# Nanobody mutations against a Prevotellaceae metallohydrolase

The target is a D-Ala-D-Ala carboxypeptidase family metallohydrolase from Prevotellaceae.

Target sequence: MLIAGYRSPQLNRKVGGAANSNHLTGCAVDIRTSGYEQAIVYAAILINYAKESQQEFDELLIERNRYGAVWVHFAVRPKDNRHRVNFINA

Starting nanobody, numbered sequentially along the chain: QVQLQESGGGLVQAGGSLRLSCAASGNISSDDAMGWYRQAPGKEREFVAGILRDVTIYADSVKGRFTISRDNAKNTVYLQMNSLKPEDTAVYYCAAYIRPSGKTYWGQGTQVTVSS

Predicted structure:
């Protein structure tokens, strides 16, 4: 379940340089989930997709607010991606 | 193909502790999600805890009392259950979500009974 734009900034954006070396500006997407079960599965999907496609990512966060909503925050940078995975109470 | 086998269930008095183990056969890495669920008689199965890499998450009813961990060298996930209450009585199931199949694999379950 995607809220908006997760793949669009990476796929549709033009940057200077060769296509193989194109880097996206810091882009992030928040993906709504039905709860912790879906969130950890989505996180595993994203991590493994990045590995299989040789794509880097900066952050993958499972977040929960005070109302119990849970989502996955996935962010990429043009370079210096940290591959951080964490859980945050927002 | 992955097979999961739980162990460590049993009878314990309220306030006591148990440690459940889930041994996985097959290729599982720290990038695969694993977790614990439980089902009491007449109730729906509910999520208890999950782990992905170093991230752990817990259902509100067990947070602070239960700890999930993983030993990747042994291909095993654990659930340390402290301060057990009678309402923790259930069959506990280990689960794994594994790519590329996209399947969730389930163990056969282990009974935990907490007596007052």

All structures and binding effects here come from computation, not measurement.

## S29D and Y97I

Q: Is the S29D/Y97I variant predicted to bind worse than the starting design?

A: Yes, far worse, so the start remains the incumbent, the best design so far. In CDR3, Y97 rests against the target's helical V41 and I45, while S29 in CDR1 only grazes target K51. The variant has no reliable pose. Isoleucine may lack tyrosine's reach, but either mutation could be responsible.

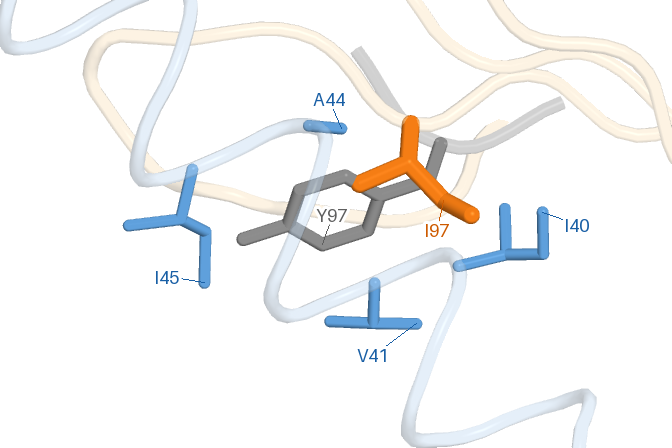
Y97I near target V41 and I45, with the old side chain gray, the new one orange and target residues blue. Only one of the repeated predictions is pictured each time, with dashes for its possible hydrogen bonds; a bond that most other predictions lack is treated as absent in the text.

## V55E and R99V

Q: True or false: the V55E/R99V variant and the incumbent have similar predicted binding?

A: False; the variant does better, and both mutations carry forward. In CDR2, E55 keeps valine's contacts with target strand residues V85 and N86, and adds packing and a backbone hydrogen bond at F87. In CDR3, V99 gives up arginine's salt bridge to target E52 but packs against A44 and I45 as well as N48, a largely nonpolar patch that plausibly suits valine.

Elsewhere, binder L52 reaches target F87, binder D31 stops packing on target K51, and binder R53 loses its hydrogen bond to the target's H83 backbone. Neither mutation can be credited alone.

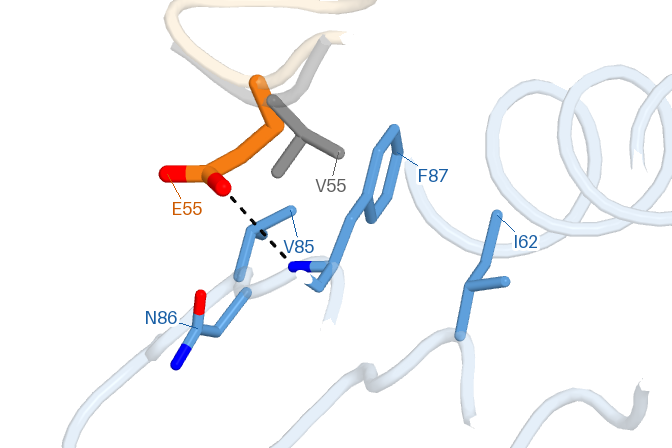
V55E beside target I62, V85, N86 and F87.

## T56N

Q: How does T56N affect predicted binding?

A: It is roughly neutral, and the incumbent stays. T56 in CDR2 merely brushes target F87, and asparagine brushes F87 and A90. Exchanging small polar side chains at this fringe seems to matter little.

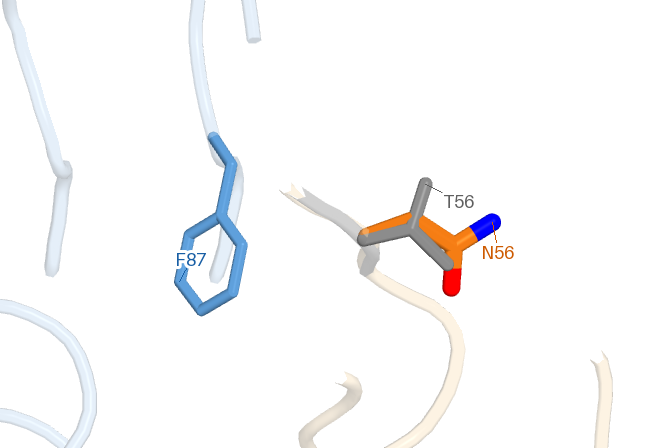
T56N beside target F87.

## L52F and R53T

Q: Is the L52F/R53T variant expected to bind worse?

A: Yes, much worse, and it is dropped. In CDR2, L52 nestles among target I40, A43, A44, I47 and F87, while R53 lies against I47 and V85. No dependable pose emerges after mutation. Phenylalanine may crowd leucine's site, and threonine may be too short to replace arginine.

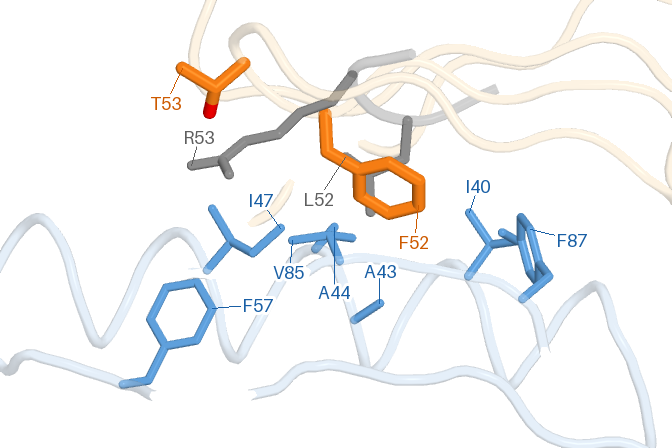
L52F and R53T with target I40, A43, A44, I47, V85 and F87.

## I57L

Q: True or false: I57L leaves modelled binding about the same?

A: False; it improves, and this variant becomes the incumbent. L57 in CDR2 retains isoleucine's contacts with target Y36, I40 and F87 and also reaches I62. The binder's framework F47 gains packing on target Y36. The two side chains are the same size, so leucine's branching probably fits better between the target's helix and strands.

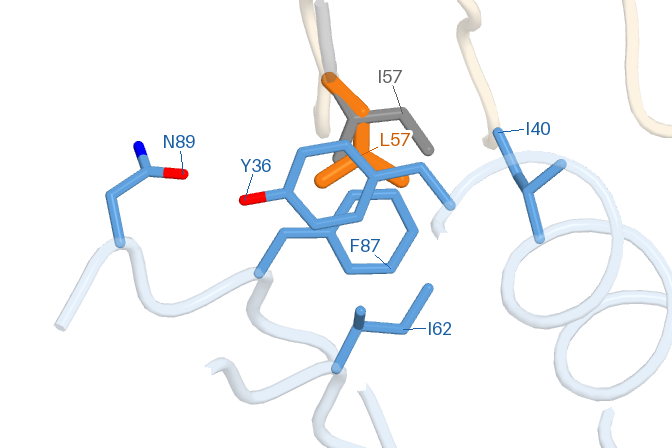
I57L among target Y36, I40, I62 and F87.

## L52F and Y58F

Q: What is the computed effect of L52F with Y58F?

A: Strongly unfavourable; the incumbent stands. Y58 in CDR2 hardly touches target Y36, whereas L52 sits centrally on the helix. The variant cannot be placed with confidence. L52F now recurs with a different partner, which casts suspicion on its bulk without isolating it.

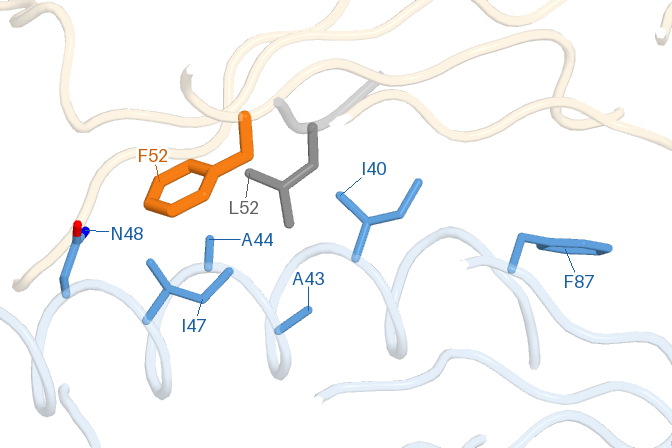
L52F facing target I40, A43, A44 and I47.

## R53S

Q: Is the R53S variant predicted to bind worse?

A: Yes, far worse, so R53 stays. Arginine packs on target I47 and V85, while serine only skims I47, N48 and K51. The pose shifts: binder W106 meets target E37, but framework Y37 loses its hydrogen bond to that glutamate, framework F47 its packing there, and binder D31 its packing on target I47. Arginine's long side chain appears to brace the nanobody across helix and strand.

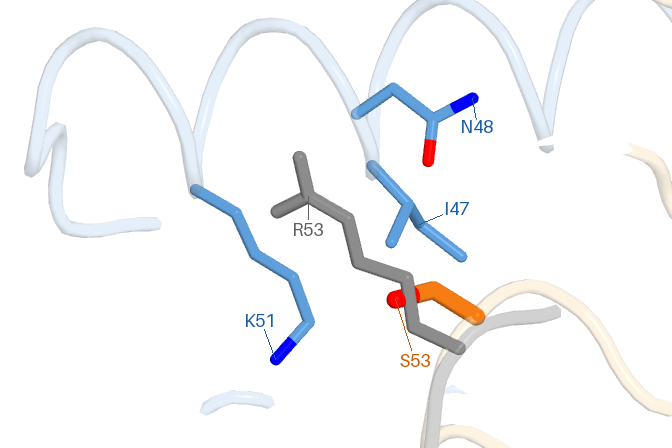
R53S near target I47, N48 and K51, with the old binder overlaid on the variant's pose.

## G50L and L52F

Q: True or false: the G50L/L52F variant is expected to match the incumbent?

A: False; it falls far short and is discarded. G50 in CDR2 lightly touches target I40, which binder L52 also packs against. Enlarging both may overfill that space, though no trustworthy pose is available to show it.

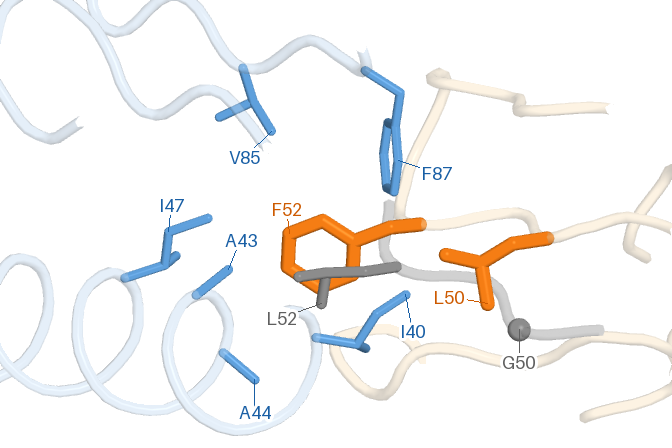
G50L and L52F with target I40, A43, A44 and I47.

## L52D and Y58S

Q: How do L52D and Y58S change predicted binding?

A: It suffers greatly, and neither is kept. The model finds no convincing pose. Aspartate would put a charge on the nonpolar patch around target I40 and I47, a likely penalty, while serine removes the ring that skirts target Y36.

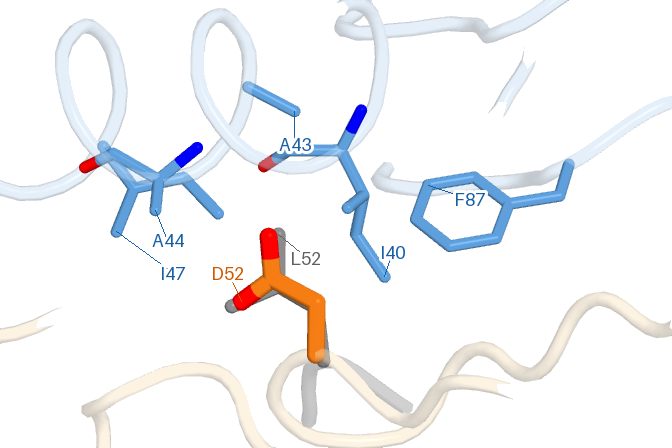
L52D laid onto the incumbent's pose, by target I40, A43, A44, I47 and F87.

## D32G

Q: Is the D32G variant expected to bind worse?

A: Yes, by a wide margin, so D32 remains. This CDR1 aspartate only grazes target N48, and glycine makes no lasting contact. So small a contact change does not explain the result; glycine might loosen the loop.

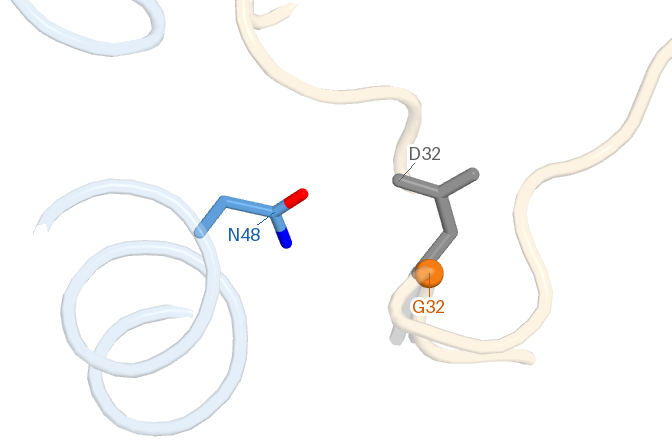
D32G near target N48.

## I51V and L57F

Q: True or false: I51V with L57F leaves computed binding roughly unchanged?

A: False; it is far weaker, and the incumbent holds. Position 51 in CDR2 loses its faint touch on target I40. F57 packs on target I62 and V85, abandoning Y36, I40 and F87. In the shifted pose, binder D31 moves from target I47 to packing on N48 and loses its K51 salt bridge, and binder A33 leaves target I40. The larger ring may displace the nanobody, but I51V could contribute.

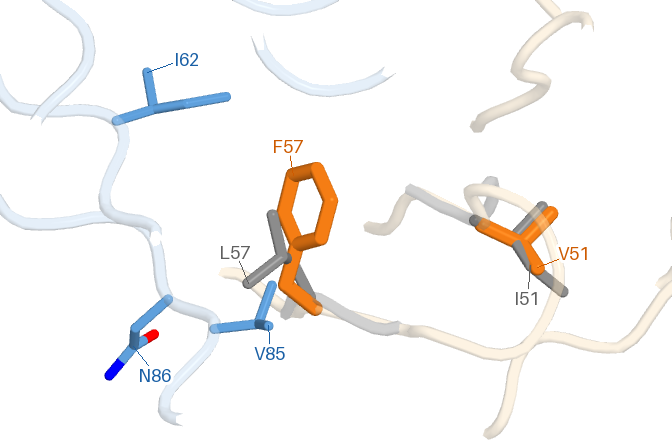
L57F and I51V with target I62, V85 and N86, the old binder overlaid on the variant's pose.

## I51L and E55S

Q: What do I51L and E55S do to modelled binding?

A: They weaken it sharply and are dropped. L51 brushes target I40 just as isoleucine does. S55 still packs on target F87 and hydrogen-bonds to the V85 backbone instead of F87's, but no longer packs on V85 or N86. Serine may cover too little of the strand, or L51 may disturb CDR2 from within.

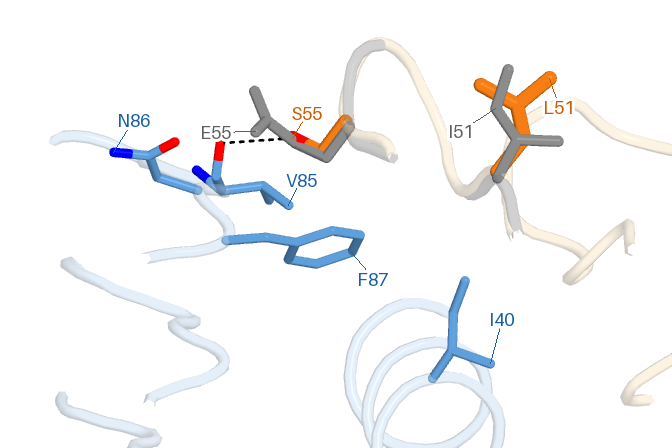
E55S and I51L with target I40, V85, N86 and F87.

## D31F and T56I

Q: Is the D31F/T56I variant predicted to bind worse?

A: Yes, far worse; the incumbent is retained. D31 in CDR1 packs on target I47, makes a backbone hydrogen bond with N48 and forms a salt bridge with K51. F31 holds no steady contact, and I56 loses threonine's light touch on target F87. The nanobody shifts, with its Y37 hydrogen bond and F47 packing at target E37 both lost. Removing the charge pair is a plausible cause.

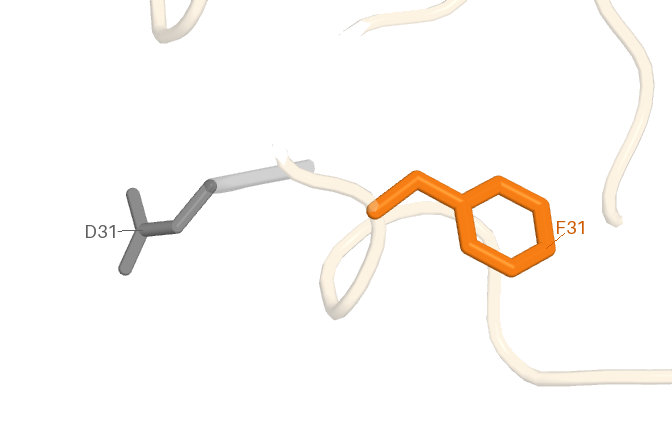
D31F with the old binder overlaid on the variant's pose and no target residue close enough to draw.

## L57F and Y58F

Q: True or false: the L57F/Y58F variant and the incumbent are predicted to bind about equally?

A: False; the variant is much worse and is set aside. Here F57 keeps leucine's target partners, Y36, I40, I62 and F87, and F58 still grazes Y36. Binder F47 gains target I40, but binder L52 and E55 stop packing on target F87. The ring at 57 may crowd its neighbours, although these modest changes only partly explain so large a drop.

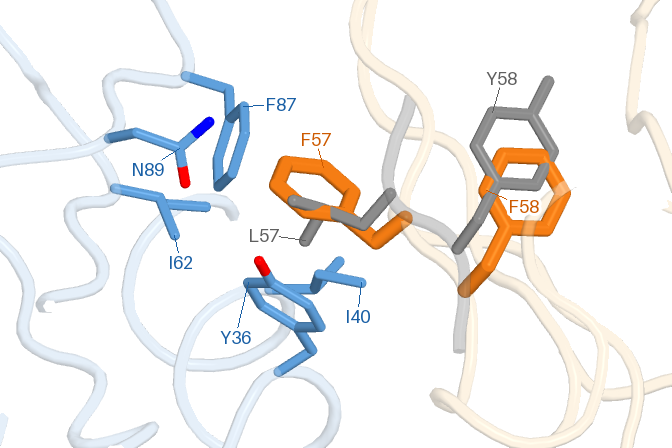
L57F and Y58F with target Y36, I40, I62 and F87.

## D31W and Y58I

Q: How does predicted binding respond to D31W and Y58I?

A: Very unfavourably, so neither carries forward. W31 keeps the backbone hydrogen bond with target N48 and packs on N48 and E52, but loses I47 and the K51 salt bridge. Position 58 now brushes target F87 instead of Y36. As the pose shifts, binder A33 leaves target I40 and binder Y37 trades target E37 for Y36. As with D31F, an aromatic ring seems a poor substitute for the charge, though neither is tested alone.

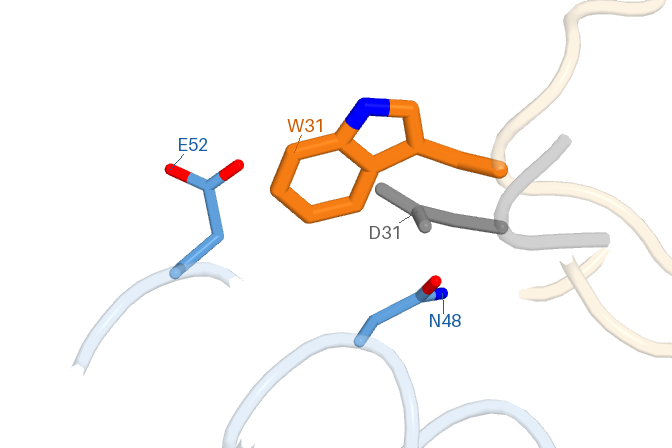
D31W by target N48 and E52, with the old binder overlaid on the variant's pose.

## L52W and E55N

Q: Is the L52W/E55N variant expected to bind worse?

A: Yes, drastically, and the incumbent stays. No credible pose is found. Tryptophan is probably too large for leucine's place against target I40, A43, A44 and I47, and the shorter asparagine may not reproduce glutamate's packing along target V85 to F87.

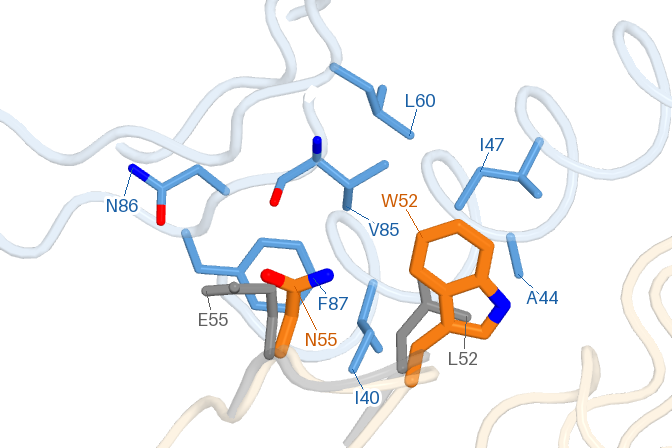
L52W and E55N laid onto the incumbent's pose, with target I40, A44, I47, V85, N86 and F87.

## E55I and P100R

Q: True or false: E55I with P100R makes little difference to predicted binding?

A: False; it improves, and both are kept. I55 gives up the packing and backbone hydrogen bond at target F87, keeps V85 and N86, and gains I62. Nonpolar coverage of these strands may be worth more than that bond, even though binder L52 also loses target F87 and binder Y97 loses target I45. Neither proline nor arginine at CDR3 position 100 steadily touches the target, but an indirect contribution remains possible.

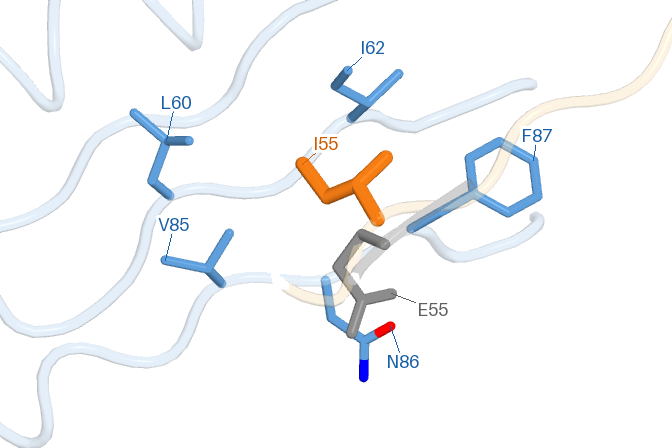
E55I beside target I62, V85, N86 and F87.

## What the predictions favor

The best design carries V55I, I57L, R99V and P100R relative to the start. It has a confidently modelled interface and is predicted to bind far better.

Final sequence: QVQLQESGGGLVQAGGSLRLSCAASGNISSDDAMGWYRQAPGKEREFVAGILRDITLYADSVKGRFTISRDNAKNTVYLQMNSLKPEDTAVYYCAAYIVRSGKTYWGQGTQVTVSS

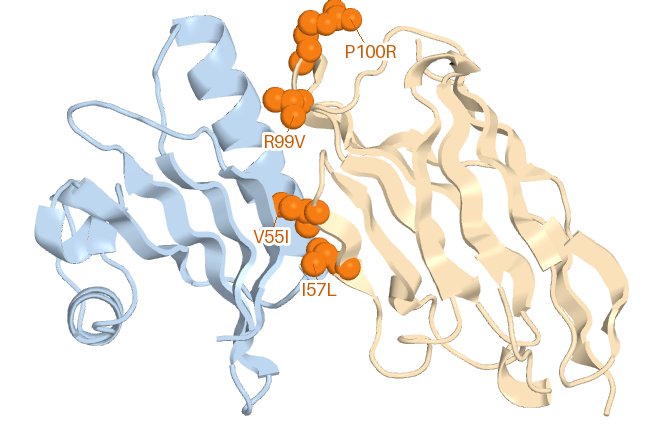
The final complex, with the target pale blue, the binder pale orange and side chains that differ from the start as orange spheres.

The predictions favor medium-sized aliphatic side chains over the target's helix and neighbouring strands. Binder L52 covers target I40, A43, A44 and I47; L57 spans Y36, I40, I62 and F87; I55 lies on I62, V85 and N86; and V99 meets A44, I45 and N48. Binder A33 and Y97 add packing on target I40 and V41, and position 53 appears to need a long side chain like arginine's to reach target I47 and V85.

Polar pairs surround this core: binder D31 with target K51 and N48, binder Y37 with target E37, and binder D60 with target R64. Binder F47 packs alongside on target Y36 and E37.

The clearest things to avoid are R53S and D32G, each predicted to be very costly alone. Aromatics at binder positions 31, 52 or 57, aspartate at 52, serine or asparagine at 55, and isoleucine at 97 also look unfavourable, though they appear only alongside other mutations.